# Shaping an antibody interface against a Vibrio protein

The target was a nucleotidyltransferase domain-containing protein from Vibrio parahaemolyticus, or possibly one domain of it: MEMEKLNLDHLPLQKALVESAYNAFVNEENVIAAVLLGSLSSGKGDRVSDADVVVFTKNNFHKNAEPCFAQSEANREIFYRLEGDHNEMAHFKKYIFNDLTSAEIHCLDLSEPFKLSKPFIILFDKDEFIN

The starting binder was an antibody Fv: VH: QVQLQQSDAELVKPGASVKISCKASGYTFTVYSMHWAKQKPEQGLEWIGYINTNNGDTKYNEKFKGKATLTADKSSSTAYMQLNSLTSEDSAVYFCKRESIRHWGQGTTLTVSS VL: DIQMTQSPASLSVSVGETVTITCRASENVGILLAWYQQKQGKSPQLLVYAGSKLADGVPSRFSGSGSGTQYSLKINSLQSEDFGSYYCQHAYNSPYTFGGGTRLEIK

Computed backbone of the complex, before any changes:
Amino acid sequence: MEMEKLNLDHLPLQKALVESAYNAFVNEENVIAAVLLGSLSSGKGDRVSDADVVVFTKNNFHKNAEPCFAQSEANREIFYRLEGDHNEMAHFKKYIFNDLTSAEIHCLDLSEPFKLSKPFIILFDKDEFIN
Amino acid sequence: QVQLQQSDAELVKPGASVKISCKASGYTFTVYSMHWAKQKPEQGLEWIGYINTNNGDTKYNEKFKGKATLTADKSSSTAYMQLNSLTSEDSAVYFCKRESIRHWGQGTTLTVSS
Amino acid sequence: DIQMTQSPASLSVSVGETVTITCRASENVGILLAWYQQKQGKSPQLLVYAGSKLADGVPSRFSGSGSGTQYSLKINSLQSEDFGSYYCQHAYNSPYTFGGGTRLEIK
């Protein structure tokens, strides 16, 4: 699994956030891939680094992902949550948790073209769409 | 290496049932749904349905509801399709296909003869 | 349900010619459209996916294009090994329908 290439043992709180996002989305039929962006993906992360995850969906699942978001939030106290749409095919939630960690989860529907800039780590990629 | 190995060809009588297997190897079975397709001789491909191999949820093409039943066994990494009340219209090659766009089983030929 | 309309249904061409096969989806399927080649007695084999990406080992004479609802598979400088059947399939939502297929015969 691509998760095995990600070494966050020195950042246990951030590791838990990334694993929570992985587990919340990986088995969902309308989810195709997920990637980790930002400093955590490049090995330059620290205790204040954001867990920045992009999830690629189909079948308008970006509008119906609330159960997945709820699972990713489970057992965490949320200090701040912002949600919205980047456009009709992209929905996101951003979090600051009471333990001072933060996360962003973006659901991008594959009816819209996408571009990814390195660095990123593939968390999973069911259709080999990420290069 | 990802492999999908299907069970051998079947010759059956009308009215019978058959259960076709698709054994997966080379990947984590529960991450990918398993899809099934039908191809009659000299005809195109028809999508039958899928099973979510993690939780057992299924989705069927309406044409195949009542005809096909999809199951999966996590412990053996094997997906199954049972076809009931067979008629000559069910004679075809049946493929399993992993949710990913690349990996197909080799096909299982079903012949229903009276 | 998203319907896939594939054309032509059959085509008889000579080696060296350029062939274009089209698929039209009744609704937007984005990049979730794949092209398969199927030789007699074999499983379908992936040619093109994710819009225009070639699968590993597929010769560069194959190319895919299109977006939204209109998609094409092009074969430049057709070779004798290219005969067989070609199918598109969308992967956006259930049912994951196939195009009707194109039988490519070498003249």
């Amino acid at each position: 699994m691509e998760m095995e290439k990600l070494n966050l043992d020195h950042l246990p709180l951030q590791k838990a956030l990334v694993e929570s996002a992985y587990n919340a989305f990986v088995n969902e039929e309308n989810v195709i891939a997920a990637v980790l962006l930002g400093s955590l993906s490049s090995g330059k992360g620290d205790r204040v680094s954001d867990a920045d995850v992009v999830v690629f969906t189909k079948n308008n699942f970006h509008k119906n992902a609330e159960p997945c978001f709820a699972q990713s939030e489970a057992n965490r106290e949320i200090f701040y949550r912002l949600e919205g749409d980047h456009n009709e095919m992209a929905h996101f939630k951003k979090y600051i948790f009471n333990d001072l960690t933060s996360a962003e989860i973006h659901c991008l529907d594959l009816s819209e073209p996408f571009k990814l800039s390195k660095p990123f780590i593939i968390l999973f990629d069911k259709d080999e769409f990420i290069n | 290496q990802v492999q999908l190995q299907q069970s051998d060809a079947e010759l059956v009588k009308p009215g019978a049932s058959v259960k076709i297997s698709c054994k997966a190897s080379g990947y984590t079975f529960t991450v990918y749904s398993m899809h099934w397709a039908k191809q009659k001789p000299e005809q195109g491909l028809e999508w039958i349905g899928y099973i979510n191999t993690n939780n057992g949820d299924t989705k069927y093409n309406e044409k195949f509801k009542g005809k096909a039943t999809l199951t999966a066994d996590k412990s053996s990494s094997t997906a199954y399709m049972q076809l009931n009340s067979l008629t000559s219209e069910d004679s075809a090659v049946y493929f399993c296909k992993r949710e990913s766009i690349r990996h197909w089983g080799q096909g299982t030929t079903l012949t229903v003869s009276s | 349900d998203i319907q896939m309309t594939q054309s032509p249904a059959s085509l008889s061409v000579s080696v060296g010619e350029t062939v274009t096969i089209t698929c039209r989806a009744s609704e937007n399927v984005g990049i979730l459209l794949a092209w398969y080649q199927q030789k007699q007695g074999k499983s379908p084999q992936l040619l093109v996916y994710a819009g225009s990406k070639l699968a590993d080992g597929v010769p560069s004479r194959f190319s895919g294009s299109g977006s939204g609802t209109q998609y094409s598979l092009k074969i430049n400088s057709l070779q004798s090994e290219d005969f067989g059947s070609y199918y598109c399939q969308h992967a956006y939502n259930s049912p994951y329908t196939f195009g009707g297929g194109t039988r490519l015969e070498i003249k």

The site consisted mostly of target loops, around Glu29, Lys58 to Asn60, Leu110 to Phe114, and Lys126 to Asn131, mixing charged and hydrophobic side chains. Antibody residues are labelled heavy or light, and numbering runs sequentially along each chain, not by an antibody scheme.

All structures here were computer models, and all binding effects were predicted from them rather than measured.

## The light chain's first and third loops

The light Tyr92→Phe variant was scored against the starting design, and the predicted verdict was strongly detrimental. The tyrosine had rested against target Lys58, Asn59, Asp109 and Ser111, hydrogen bonding to Asp109 and the Asn60 backbone. Phenylalanine lacks only the hydroxyl, yet the variant could not be placed reliably, suggesting that this group helped anchor the loop.

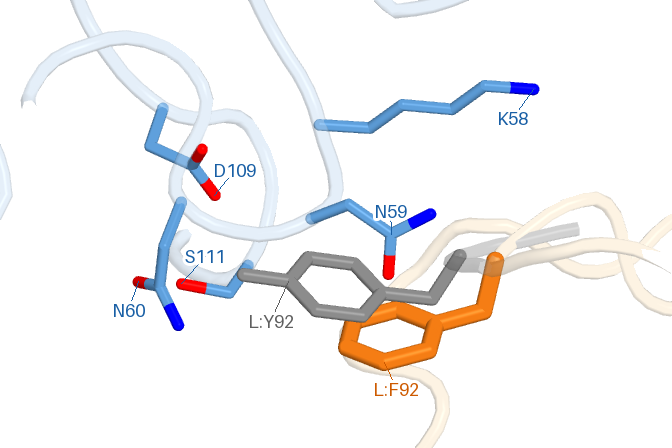
Light Tyr92→Phe, with the old side chain gray, the new one orange, and target residues including Asn60 and Asp109 blue. These views use one predicted model apiece and draw its polar contacts as dashes; the text goes by what most predictions agree on, which may be fewer bonds.

In the presence of light Asn28→Lys, predicted binding appeared enhanced. Asparagine had only grazed target Ser111, whereas the longer, positive lysine formed a salt bridge with target Glu112, the likely source of the gain. This variant became the working design.

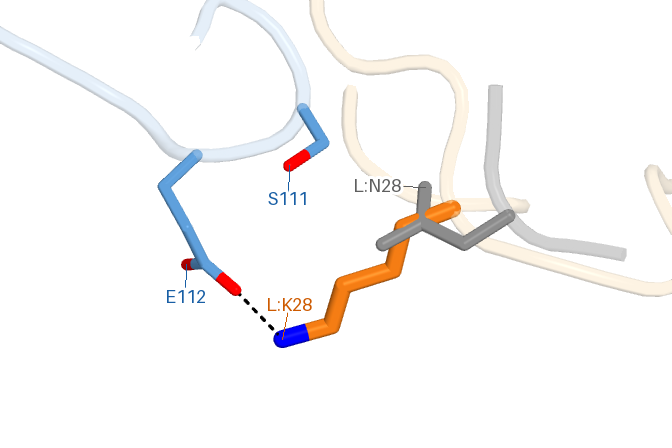
Light Asn28→Lys beside target Ser111 and Glu112.

There was reason to expect that light Ala91→Asp made binding neither stronger nor weaker. A glancing contact with target Lys58 became a salt bridge and a backbone hydrogen bond. The cost of stripping water from the charges may have cancelled the benefit, and alanine stayed.

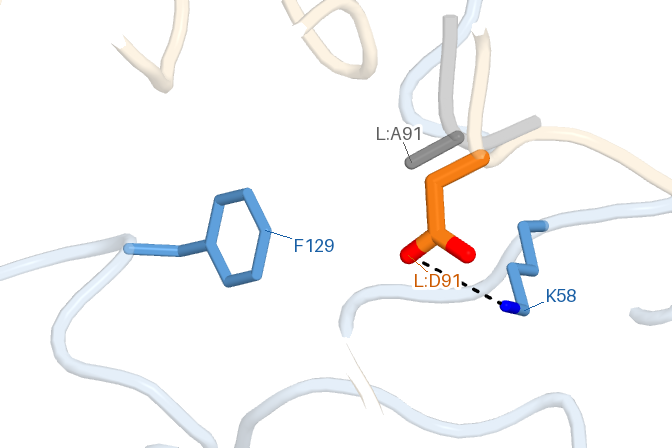
Light Ala91→Asp with target Lys58 and Phe129.

## The heavy loops and the patch around target Leu110

Scored together, heavy Ser33→Lys and heavy Ser100→Tyr were predicted to be beneficial. Heavy Lys33 replaced a hydrogen bond to target Glu29 with a salt bridge. Where heavy Ser100 had bonded to the target Lys126 backbone, tyrosine lay against target Ile32, Lys58, Lys126, Asp127 and Phe129, its backbone bonding to Asp127. Heavy Arg98 and Arg102 also gained salt bridges to that aspartate. Both mutations were kept, though this variant could not divide the credit.

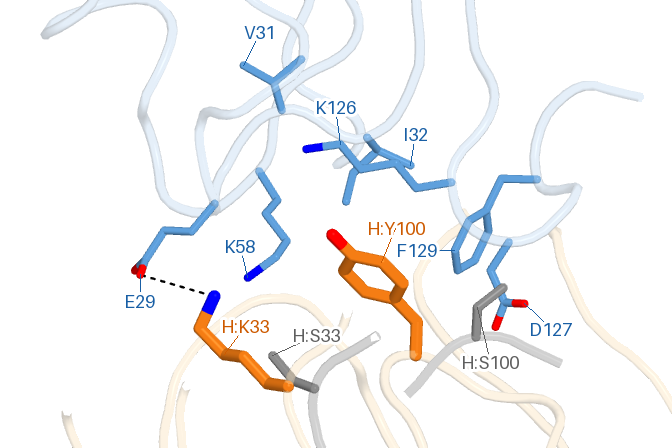
Heavy Ser33→Lys and Ser100→Tyr among target Glu29, Ile32, Lys58, Lys126, Asp127 and Phe129.

With heavy Tyr50→His and light Ile31→Met present, modelled binding appeared enhanced. Heavy position 50 went from brushing target Glu29 to having no stable contact. Methionine preserved the backbone hydrogen bond to target Leu110 and the packing against Leu110 and Phe114, while also reaching Pro113. Its flexible length may suit that nonpolar patch, but contacts shifted elsewhere too, and neither mutation was tested alone. Both joined the working design.

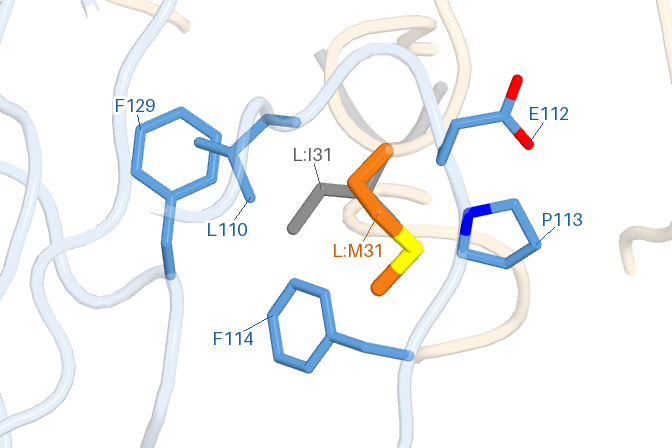
Light Ile31→Met with target Leu110, Pro113 and Phe114.

Light Lys28→Asn with light Met31→Ile, a double reversion, was expected to make binding weaker. The salt bridge to target Glu112 and the contact with target Pro113 both disappeared. Losing the lysine might alone explain the result, so methionine's contribution remained uncertain. Neither reversion was kept.

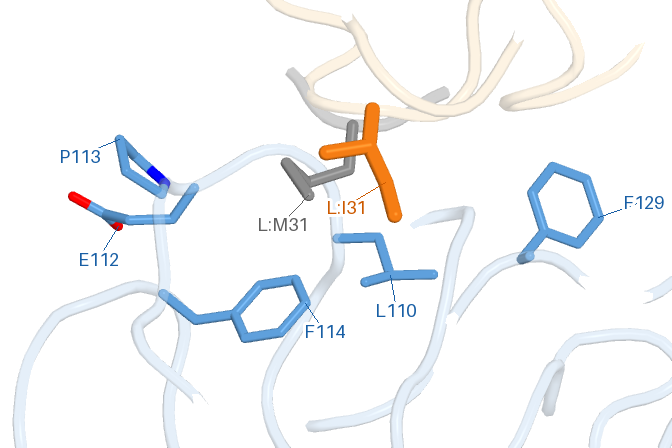
Light Met31→Ile near target Leu110, Pro113 and Phe114.

## Tyrosines facing target Lys58 and Lys126 to Phe129

For heavy Tyr32→Ile, the computed verdict was strongly detrimental. Tyrosine had leaned on target Lys126 and hydrogen bonded to its backbone. Isoleucine, shorter and without a polar tip, held no lasting contact, and a new salt bridge between heavy Glu99 and target Lys58 apparently could not compensate. Tyrosine stayed.

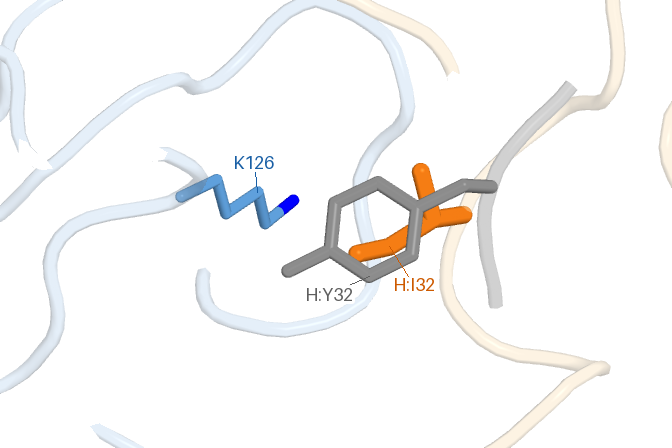
Heavy Tyr32→Ile beside target Lys126.

In the presence of light Lys28→His and light Tyr92→Gln, predicted binding appeared greatly diminished. Histidine, usually neutral, touched target Ser111 instead of pairing with Glu112. Glutamine found hydrogen bonds to target Lys58 and Asn59 but gave up the tyrosine's contacts with Asn60, Asp109 and Ser111. Either loss could have mattered, and the pair was dropped.

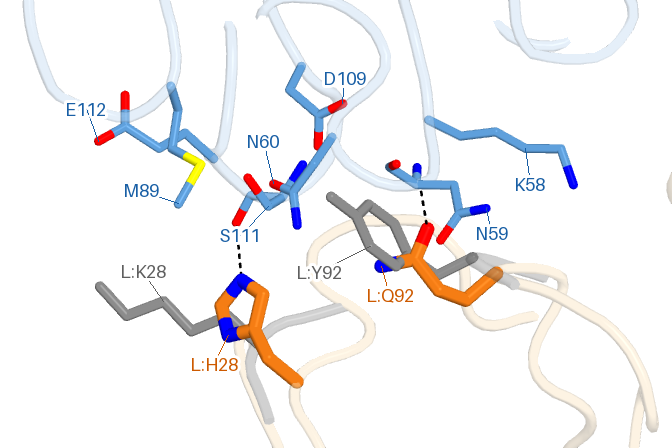
Light Lys28→His and Tyr92→Gln with target Lys58, Asn59, Asp109, Ser111 and Glu112.

There was reason to expect much weaker binding from light Tyr49→Asp with light Tyr92→Ala. One mutation removed a ring lying against target Phe129, and the other removed the side chain spanning target Lys58 and Asp109. No trustworthy pose emerged, so the new contacts were unknown, and the variant was set aside.

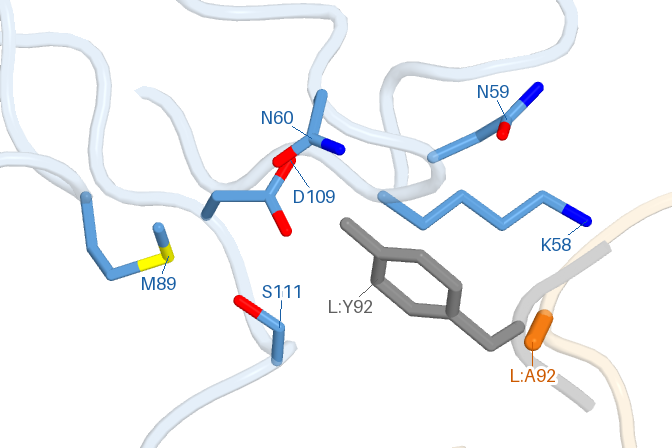
Light Tyr92→Ala with target Lys58, Asn59, Asn60 and Asp109.

Scoring heavy Tyr100→Val with light Tyr49→Phe returned a strongly detrimental prediction. Phenylalanine still met target Phe129, while valine retained only the backbone hydrogen bond to target Asp127. Heavy Lys33 and Arg98 also lost their salt bridges. The contacts pointed toward valine as the cause without isolating it, and neither mutation was adopted.

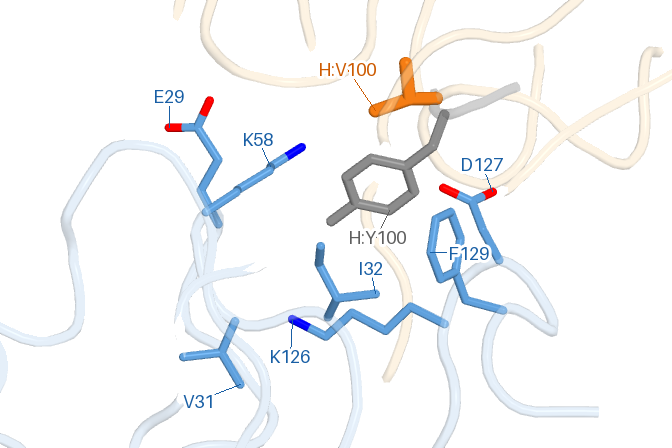
Heavy Tyr100→Val among target Ile32, Lys58, Asp127 and Phe129.

With heavy Tyr100→Ser alone, modelled binding appeared sharply diminished. Serine hydrogen bonded to target Asp127, but the ring's broad packing and the bond to the target Glu29 backbone were gone. Heavy Ile101 and Arg102 also lost their backbone bonds to target Asp127. This reversion isolated the value of the tyrosine, which probably both filled the site and steadied its own loop. It remained in place.

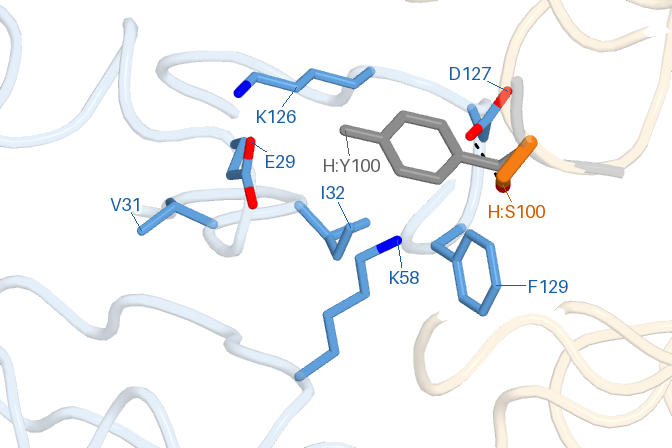
Heavy Tyr100→Ser with target Glu29, Ile32, Lys58, Asp127 and Phe129.

## Along the first light loop

Light Lys28→Arg was expected to leave binding about the same. Arginine made the same salt bridge to target Glu112, suggesting that a long, positive side chain mattered more than its exact shape. The working design kept lysine.

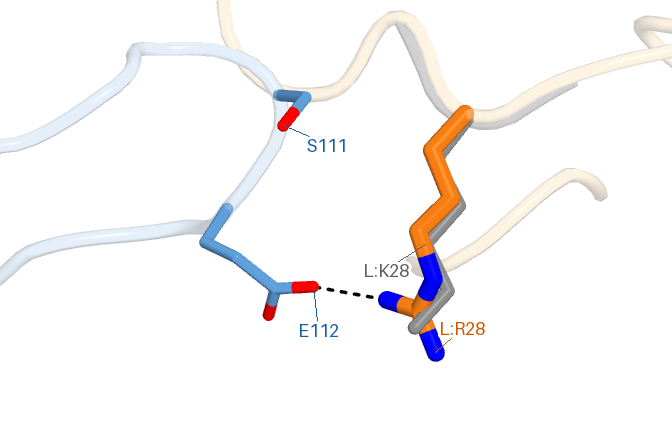
Light Lys28→Arg beside target Ser111 and Glu112.

The predicted verdict on light Leu32→Ile was detrimental. Both isomers sat against target Lys58, Leu110 and Phe129, so those contacts did not explain the difference. Moving the branch point may have disturbed the fit, as light Asn93 lost its hydrogen bond to target Asn59. Leucine was retained.

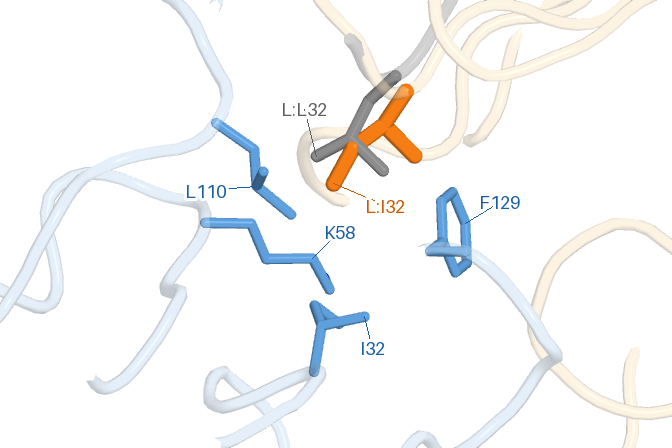
Light Leu32→Ile with target Ile32, Lys58, Leu110 and Phe129.

In the presence of light Gly30→Arg and light Leu32→Val, computed binding appeared greatly diminished. Glycine had skimmed target Leu110 and Ser111, where arginine may have been too bulky, and valine may have been too short to replace leucine's packing. Without a dependable pose, both explanations were guesses. The pair was discarded.

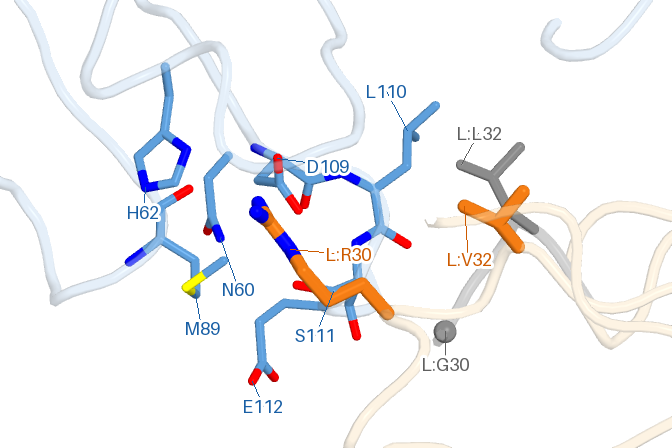
Light Gly30→Arg and Leu32→Val, laid onto the earlier design's pose, near target Asp109, Leu110 and Ser111.

## Around the target's Lys126 to Asn131 segment

There was reason to expect that heavy Tyr32→Phe with heavy Tyr100→Glu made binding much weaker. Phenylalanine, lacking the hydroxyl, lost its hold on target Lys126. Glutamate exchanged the other tyrosine's packing for a negative charge near target Asp127, probably a repulsive arrangement, and the salt bridge from heavy Arg98 vanished. Both tyrosines stayed.

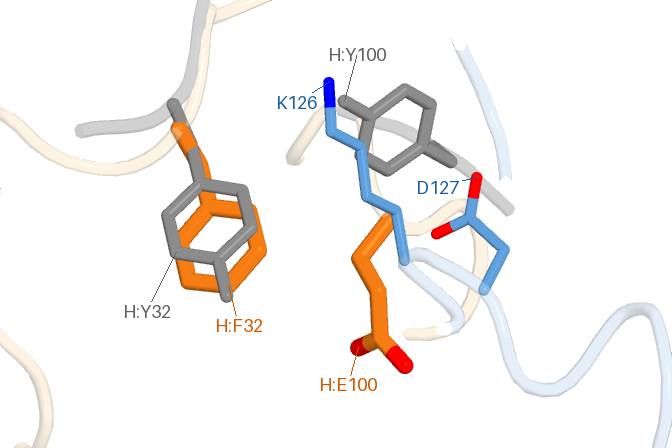
Heavy Tyr32→Phe and Tyr100→Glu near target Lys126 and Asp127, with the old binder laid onto the new pose.

Scored as a pair, heavy Ile101→Val and light Tyr96→Gln were predicted to be inconsequential. Valine preserved the backbone bond to target Asp127 and the contact with Phe129. Glutamine lost the tyrosine's hydrogen bond to target Lys58, but heavy Glu99 gained a salt bridge to that lysine, perhaps offsetting the loss. The working design was unchanged.

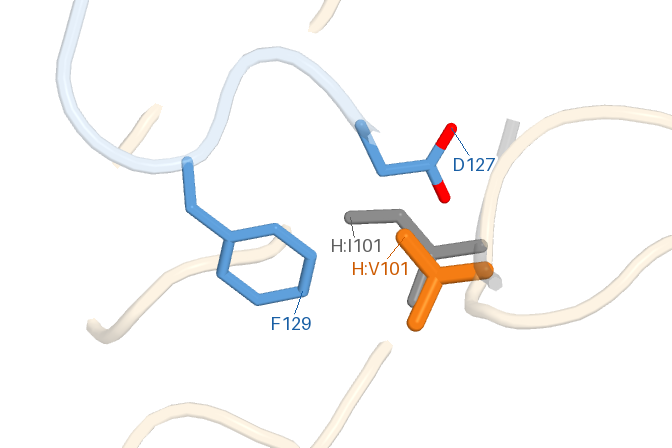
Heavy Ile101→Val beside target Asp127 and Phe129.

With light Lys53→Tyr, predicted binding appeared diminished. Lysine had hydrogen bonded to the backbone of target Phe129 and Ile130, whereas tyrosine scarcely reached target Asn131. A flexible chain ending in an amine seemed better suited to those backbone carbonyls than a rigid ring, and lysine was kept.

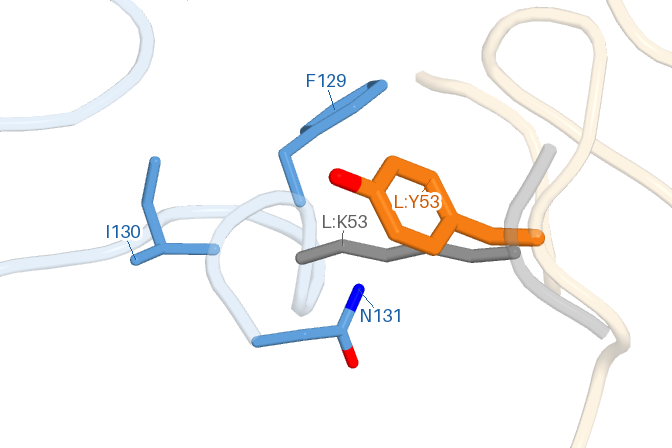
Light Lys53→Tyr with target Phe129, Ile130 and Asn131.

## The whole interface

The best design combined heavy Ser33→Lys, Tyr50→His and Ser100→Tyr with light Asn28→Lys and Ile31→Met, and was predicted to bind far better than the start.

Its sequence was: VH: QVQLQQSDAELVKPGASVKISCKASGYTFTVYKMHWAKQKPEQGLEWIGHINTNNGDTKYNEKFKGKATLTADKSSSTAYMQLNSLTSEDSAVYFCKREYIRHWGQGTTLTVSS VL: DIQMTQSPASLSVSVGETVTITCRASEKVGMLLAWYQQKQGKSPQLLVYAGSKLADGVPSRFSGSGSGTQYSLKINSLQSEDFGSYYCQHAYNSPYTFGGGTRLEIK

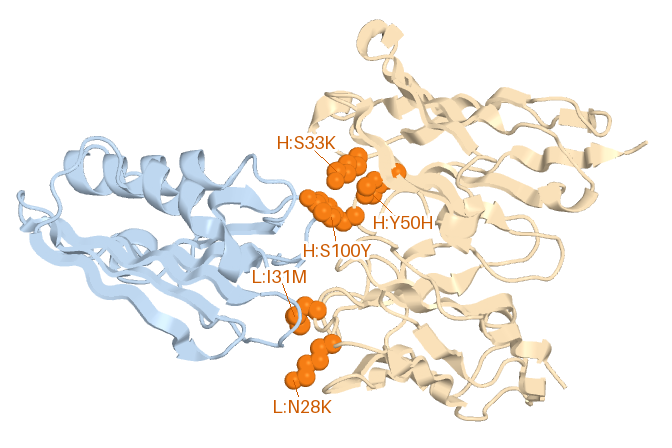
The final complex, with the target pale blue, the binder pale orange, and side chains that differ from the start as orange spheres.

The predictions favored an interface carried by tyrosines: heavy Tyr100 spanning target Ile32, Lys58 and Phe129, heavy Tyr32 holding target Lys126, and light Tyr92 bonding to target Asn60 and Asp109. Around them, they favored lysine or arginine at light 28 for target Glu112, leucine at light 32 for packing, and lysine at light 53 for the target backbone. Heavy Lys33 and light Met31 made plausible contacts, but their support came only from paired mutations.

The changes to avoid, on these predictions, were shrinking those tyrosines, removing the hydroxyl at light 92, branching light 32 close to the backbone, and probably placing an acid beside target Asp127. An added salt bridge was no guarantee either: pairing with target Glu112 improved predicted binding, while pairing light 91 with target Lys58 did not.